The target is the response regulator MprA from the PVC group, possibly a single domain of it.

Target sequence: MPRILIIDDDETIRNVFQRFLTGKGFDVSVAPDGRKGLRVLDDEQVDLVVTDIMMPETDGLEVVMAIRGKGTDIPVIAMSGGMHAMPMDFLPMAKKFGACKVLYKPIELEDLLAAVQEAL

Starting nanobody, numbered sequentially along the chain: QVQLVETGGGLVQPGGSLKLSCAASGSTYRLDLMGWYRQAPGKQRELVATMTYLGGSVSEDSVKGRFTISRDNAKNTVYLQMNSLKPEDTAVYYCNAFQFRSDIYQYWGQGTQVTVSS

Folding the sequences together gives this model.
């Protein structure tokens, strides 16, 4: 049973995504910030991380860097806020940090599922 | 309102060193990424190196071991120490920054010329 870690400082997003993915047959852990998310990665066998980029203190790119610094190949899906035009250089740069995909909020639940299935 | 101003470019012989600086002004929020891109004549702009607010960094493979990115968050300034310079490093170097607020905002400097001539 694949285990997915959701890192987002918005409790509503954590609860909705956890309930949805659990209903699809995944094990789901949640964390409210990057530091606690990294602790979950130390304590549990996680198969995929979904992390918000726009978090206070430890942003999602810091989370990706920490995972890659451990030498693991755990795929990371980044979530980015905003409905405005995405700067053209951000996606290639986020992938350079090691994110395998970026999803733009608001995220449709079926798009989240597709991204999770593709990354696993 | 955010302005990025690069300094430190110039002409240098192969094997030499330069240190680029880029100071940001006009921002009321932290700059979550600060870094450097470069563009050689006739080529597309490419990432050189970038650094997160907490110090995580990535760099282009051809500059690893020769270029070191650093930043001083108290000064809103990013640096690029360039050692063992080669003619292929000749380019305009642009400071770049991102802010993670309600959206992702991107800013560019005007660029500084680095010329490595044999």
């Amino acid at each position: 049973m694949p285990r997915i870690l959701i890192i987002d400082d918005d409790e509503t997003i954590r609860n909705v995504f956890q309930r949805f993915l659990t209903g699809k047959g995944f094990d789901v852990s949640v964390a409210p910030d990057g530091r606690k998310g990294l602790r979950v990665l130390d304590d549990e066998q996680v198969d995929l991380v979904v992390t918000d980029i726009m978090m206070p203190e430890t942003d999602g790119l810091e989370v990706v860097m920490a995972i890659r610094g451990k030498g693991t190949d755990i795929p990371v899906i980044a979530m980015s806020g905003g409905m405005h035009a995405m700067p053209m250089d951000f996606l290639p740069m986020a992938k350079k940090f090691g994110a395998c995909k970026v999803l733009y909020k608001p995220i449709e639940l079926e798009d989240l599922l597709a991204a999770v299935q593709e990354a696993l | 309102q955010v302005q990025l101003v690069e300094t430190g470019g110039g002409l240098v012989q192969p094997g030499g060193s330069l240190k680029l600086s880029c100071a940001a002004s006009g921002s009321t929020y932290r700059l979550d990424l600060m870094g450097w891109y470069r563009q050689a004549p006739g080529k597309q702009r490419e990432l050189v190196a970038t650094m997160t607010y907490l110090g995580g960094s990535v760099s282009e493979d051809s500059v690893k071991g020769r270029f070191t990115i650093s930043r001083d968050n108290a000064k809103n300034t990013v640096y690029l120490q360039m050692n063992s310079l080669k003619p292929e490093d000749t380019a305009v170097y642009y400071c770049n920054a991102f802010q993670f607020r309600s959206d992702i905002y991107q800013y560019w400097g005007q660029g500084t010329q680095v010329t490595v001539s044999s």

All structures and outcomes here are model predictions, untested by experiment.

## Mutant 1: S57A+S102P

Both binder serines were peripheral: S57 in CDR2 grazed the target's M65 and F97, and S102 in CDR3 brushed M54, G81 and G82. The predicted effect was positive, and this mutant became the incumbent. P102 made no lasting contact, but neighboring R101 gained a salt bridge to target D9 and a hydrogen bond to the M54 backbone. Proline may have steadied the loop, though A57's contribution cannot be separated.

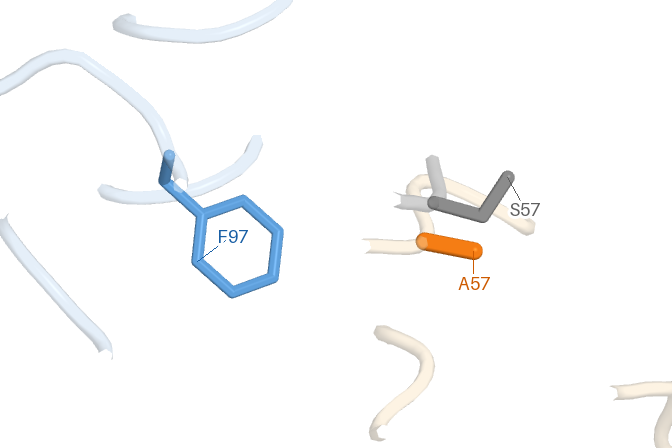
S57A beside target F97, with the old side chain gray, the new one orange and target residues blue. Each close-up shows one of several predicted models, with close polar atoms joined by dashes; the discussion ignores those that don't recur across predictions.

## Mutant 2: Y53W+F100H

In CDR2, Y53 only skimmed target E62, while CDR3's F100 rested against target I53, M54 and D59. The pair was expected to hurt. W53 found no stable partner, H100 kept only faint contacts, and binder L54 lost its backbone hydrogen bond to E62. Histidine may be too polar for this largely hydrophobic patch.

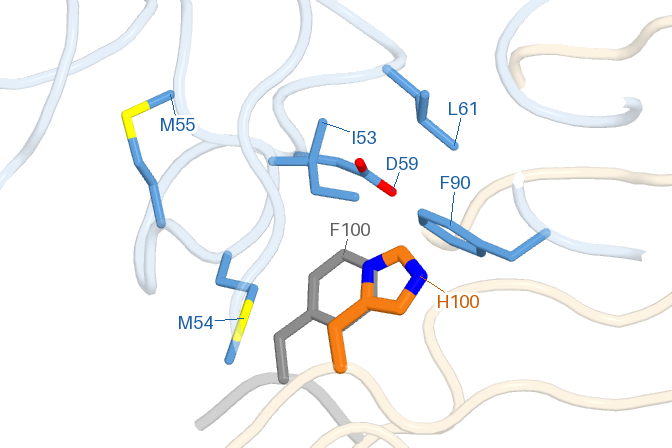
F100H amid target I53, M54, M55, D59, L61 and F90.

## Mutant 3: V58Y

V58, in CDR2, leaned on the target's helical K96 and F97. Tyrosine scored below the incumbent. It touched the same residues, and binder E60 even gained a salt bridge to K96, so the contacts do not explain the decline.

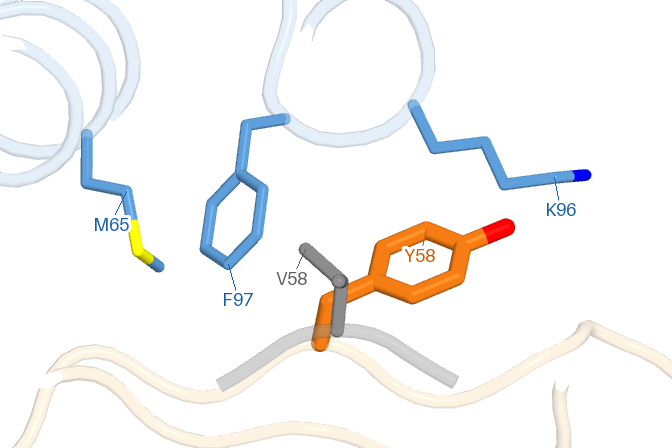
V58Y near target M65, K96 and F97.

## Mutant 4: T52N+I104D

CDR2's T52 hydrogen-bonded to target E62 and pressed against F97, while CDR3's I104 lay against M54 and G81. This was expected to be a much weaker binder, and no reliable pose emerged. Either change could be responsible, although a charge beside methionine seems a poor replacement for hydrophobic packing.

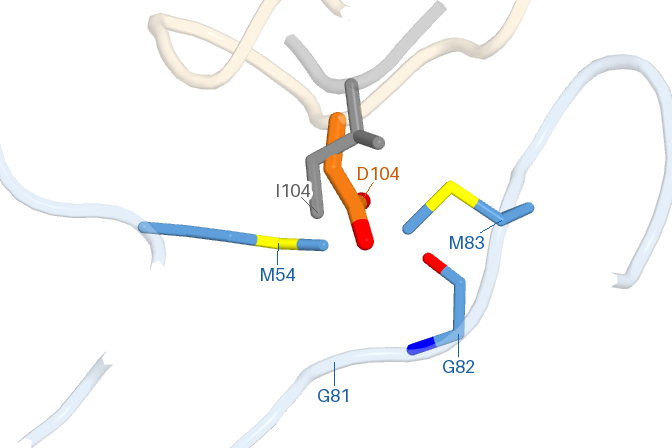
I104D with target M54, G81, G82 and M83.

## Mutant 5: L33G+R101Y

L33, in CDR1, nestled against target L61 and M93, and R101 held D9 and the M54 backbone. The predicted effect was strongly negative, leaving the binder's placement uncertain. Glycine has no side chain to pack and tyrosine cannot form a salt bridge, so two anchors probably disappeared together.

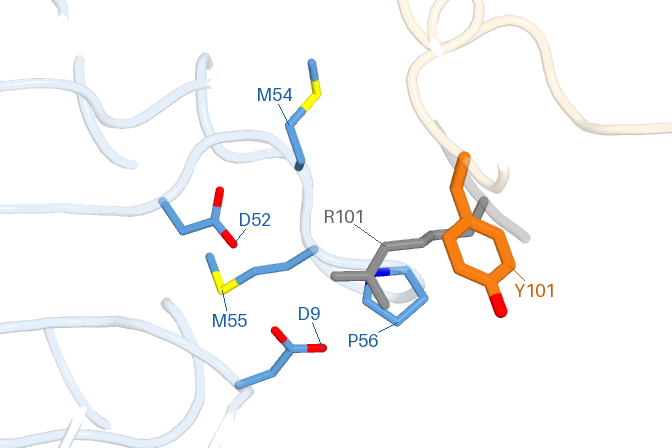
R101Y with target D9, D52, M54, M55 and P56.

## Mutant 6: L33I+R101M

The same positions changed again: L33 on the target's L61 and M93, and R101 at its D9. This mutant scored about level with the incumbent, which was retained. I33 preserved both contacts, while M101 traded the polar bonds for packing against target M54. The salt bridge thus appeared dispensable, at least in this combination.

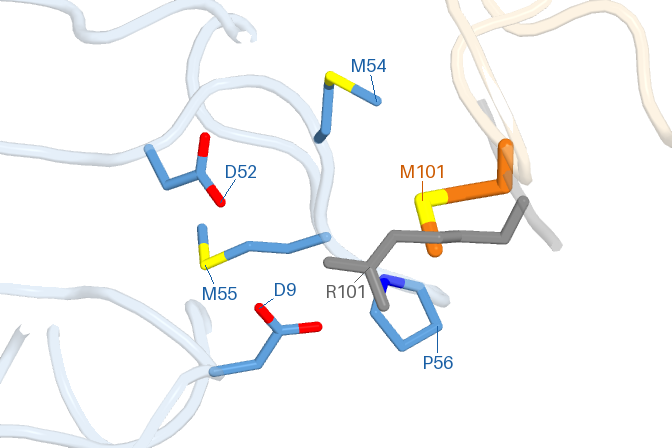
R101M near target D9, D52, M54, M55 and P56.

## Mutant 7: L33Y+L54M

Here the change at L33, next to target L61 and M93, was paired with one at CDR2's L54, which touched E62 and hydrogen-bonded to it through its backbone. The substitutions were expected to reduce affinity sharply. The new methionine kept leucine's contacts, while Y33 additionally reached target I53 and F90 and hydrogen-bonded to D59. Despite those gains, the ring may have crowded a site sized for leucine.

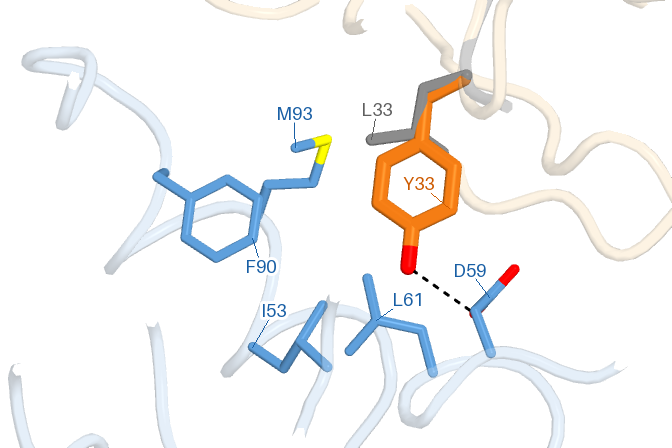
L33Y among target I53, D59, L61, F90 and M93.

## Mutant 8: T52N+S59Q

T52 bridged the target's E62 and F97, whereas binder S59, also in CDR2, hardly reached K96. The mutant scored far below the incumbent and had no dependable pose. Both T52N mutants had now fared this way, suggesting, without isolating the effect, that threonine's hydroxyl and methyl suit a spot between an acid and an aromatic ring.

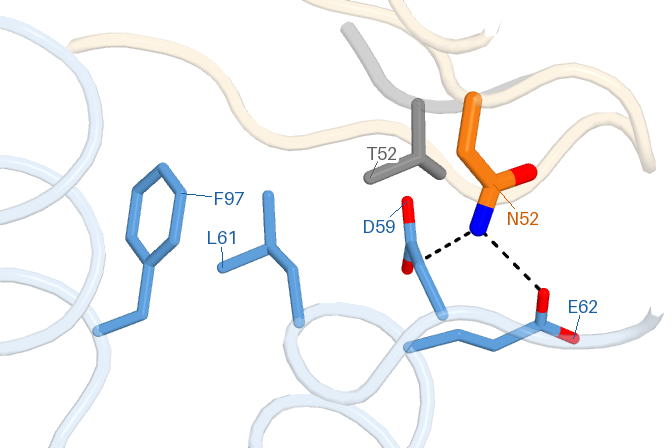
T52N with target D59, L61, E62 and F97.

## Mutant 9: A57L+S59I

Binder A57 lightly touched target M65 and F97, and S59 grazed K96. Enlarging both was expected to give a weaker binder. L57 remained marginal and I59 made no steady contact, so the added hydrophobic surface apparently found little to bury against.

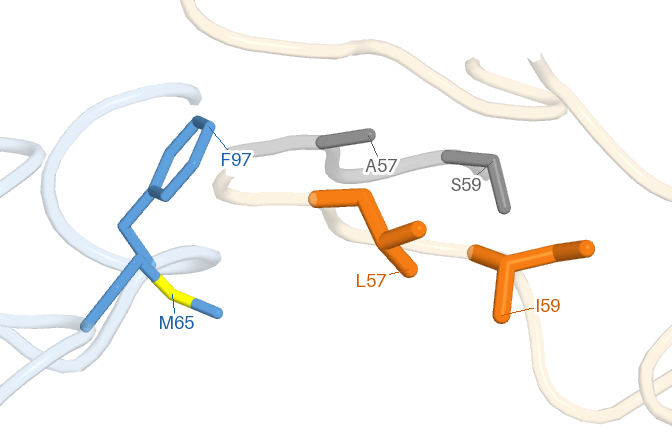
A57L+S59I near target M65 and F97.

## Mutant 10: G55F+F100L

G55, in CDR2, sat at the fringe of target E62, and F100 covered I53, M54 and D59. The predicted effect was negative. F55 gained packing and a backbone hydrogen bond with E62, but L100 packed only against F90, and binder R101 lost its salt bridge. Leucine may have been too small to replace the ring.

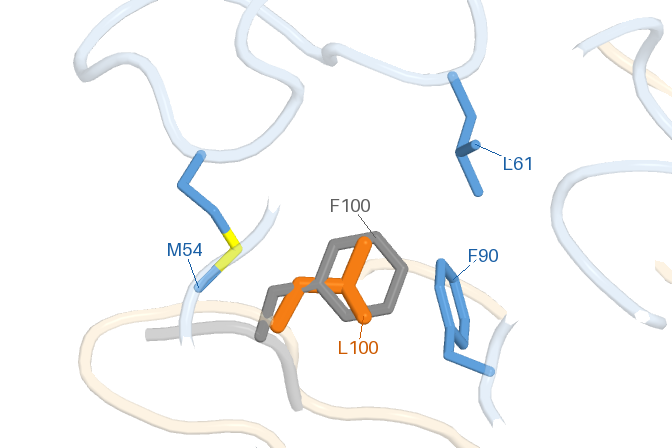
F100L with target M54, L61 and F90, the old binder superimposed on the new pose.

## Mutant 11: L54Y+F100E

Binder L54 engaged target E62, and F100 occupied the patch around I53 and M54. These substitutions were expected to hurt badly, and no trustworthy pose was found. Glutamate is the likelier culprit, since it would put a negative charge among hydrophobic residues and near target D59.

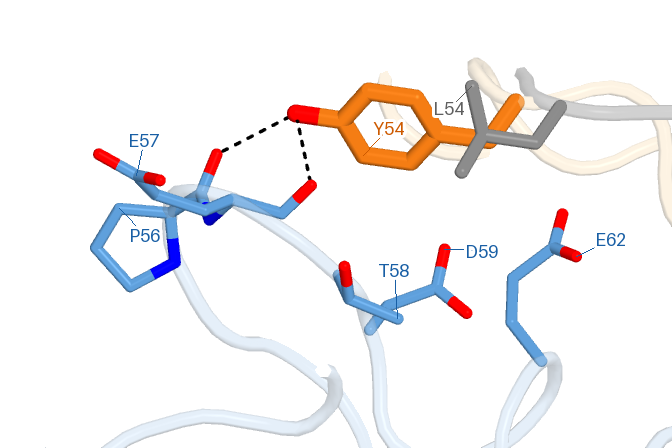
L54Y with target P56, E57, T58, D59 and E62.

## Mutant 12: F100M

This time F100, lying against target I53, M54 and D59, changed alone. Methionine was expected to reduce affinity. It packed against I53 and F90 but gave up M54 and D59, and contacts shifted in CDR1 and CDR2. Hydrophobicity alone seemed insufficient, with a broad, flat ring fitting better.

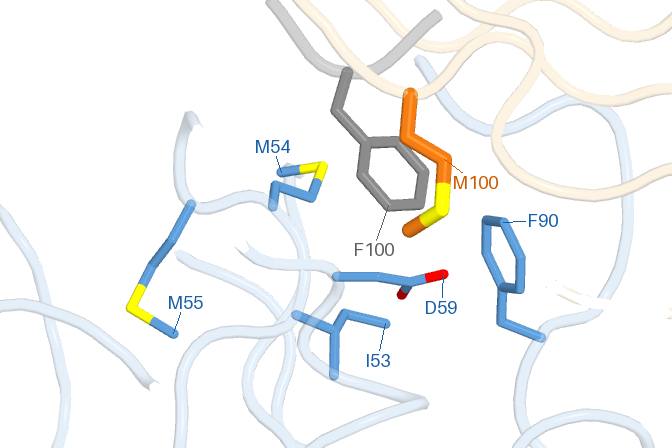
F100M amid target I53, M54, M55, D59 and F90.

## Mutant 13: I104P

I104 rested on the target's loop residues M54 and G81. Proline was expected to enhance affinity, making this the incumbent. P104 kept M54 and reached M86, while binder F98 regained contact with M93. Proline probably supplied compact hydrophobic packing while stiffening CDR3.

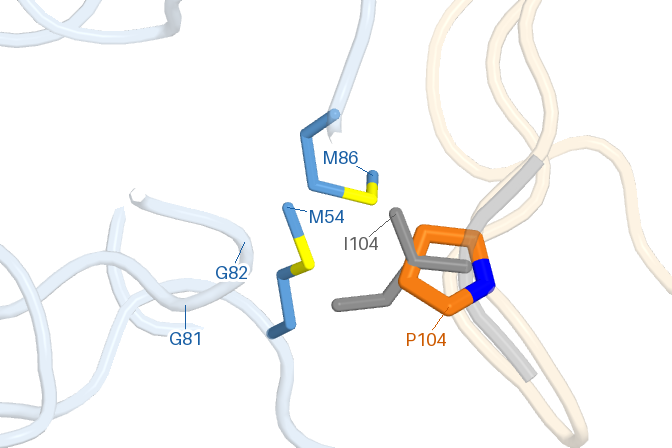
I104P with target M54, G81, G82 and M86.

## Mutant 14: L54P

Binder L54 met target E62 through both packing and a backbone hydrogen bond. Proline here scored far below the incumbent. The packing survived but the bond vanished, most likely because proline has no backbone NH to donate.

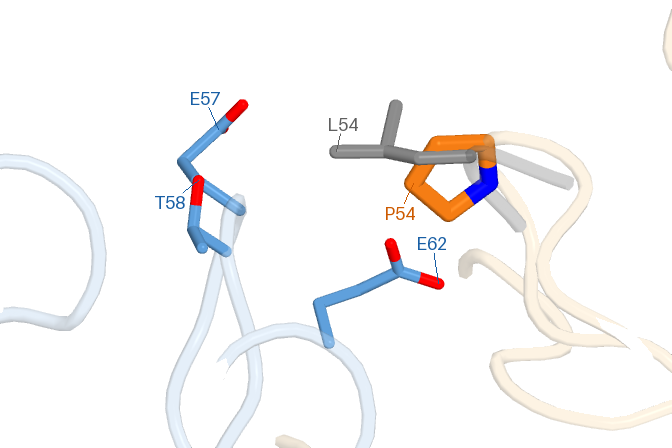
L54P near target E57, T58 and E62.

## Mutant 15: L54H+F98A

Along with L54, the partner of target E62, this mutant replaced CDR3's F98, which lay against F90 and M93. It was expected to be a stronger binder and took over as incumbent. H54 kept the backbone bond to E62 and added one from its side chain. A98 only brushed target M86 and M88, while binder Q106 gained packing against M86. The extra bond or the freed space could explain the gain.

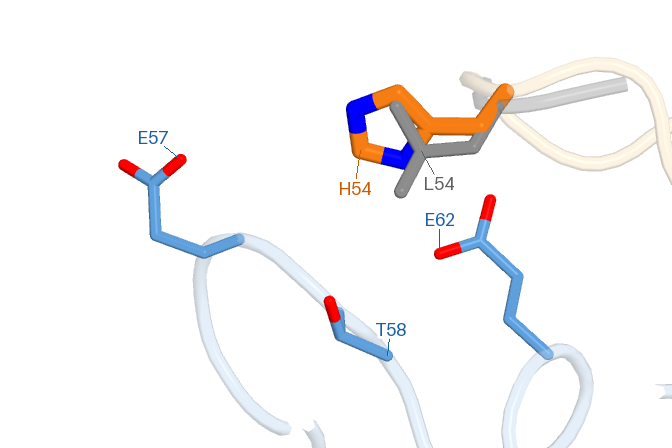
L54H near target E57, T58 and E62.

## Mutant 16: H54L+P104L

H54 held target E62 with two hydrogen bonds, and P104 now sat against M54 and M83. The predicted effect was large and negative. Restoring leucine removed the side-chain bond, L104 touched G82 instead of M83, and binder Q106 lost M86. A weaker grip on E62 and a looser CDR3 may both have contributed.

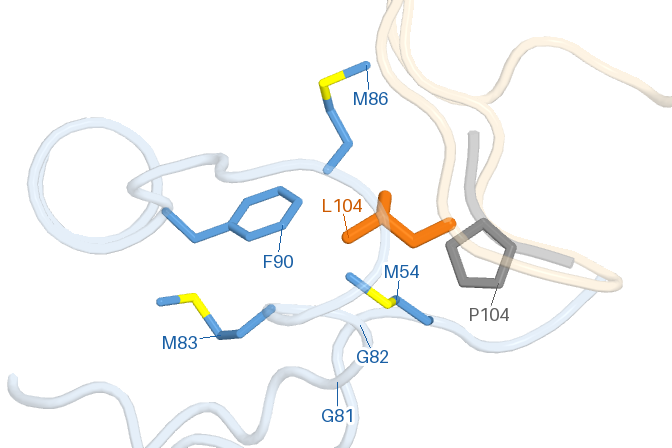
P104L with target M54, G81, G82, M83, M86 and F90.

## The final design

The best design was mutant 15, carrying L54H+S57A+F98A+S102P+I104P. It scored far above the starting nanobody, with a confidently predicted interface.

Final sequence: QVQLVETGGGLVQPGGSLKLSCAASGSTYRLDLMGWYRQAPGKQRELVATMTYHGGAVSEDSVKGRFTISRDNAKNTVYLQMNSLKPEDTAVYYCNAAQFRPDPYQYWGQGTQVTVSS

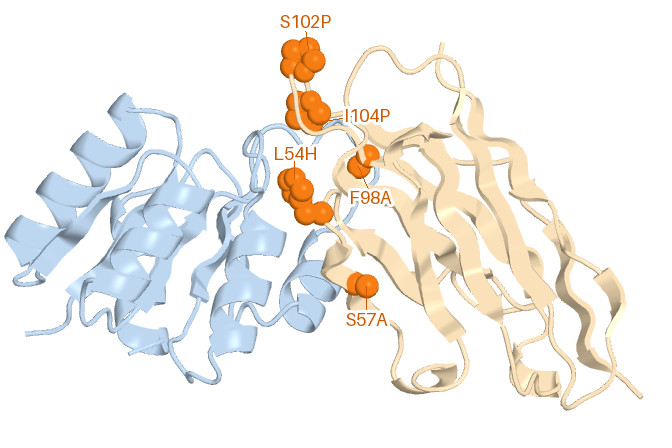
The final complex, with the target pale blue, the binder pale orange and side chains that differ from the start as orange spheres.

## What this target wants

The predictions favor close-fitting hydrophobic side chains on the target's nonpolar surface: phenylalanine at binder position 100 against I53, M54 and F90, leucine or isoleucine at 33 against L61 and M93, and valine at 58 against K96 and F97. They also favor hydrogen-bond donors for target E62, namely threonine at 52 and, at 54, a free backbone NH, with histidine adding a second bond.

In CDR3, proline at 104 was favored on its own, whereas proline at 102 and alanine at 98 helped only as far as their paired tests could show. Position 101 accommodated arginine reaching target D9 or, alongside I33, methionine touching target M54.

The predictions argue against proline at 54, tyrosine at 58 and methionine at 100. Less certainly, because these came in pairs, they discourage histidine or leucine at 100, acids at 100 or 104, asparagine at 52, glycine or tyrosine at 33, and hydrophobic bulk at 57 and 59.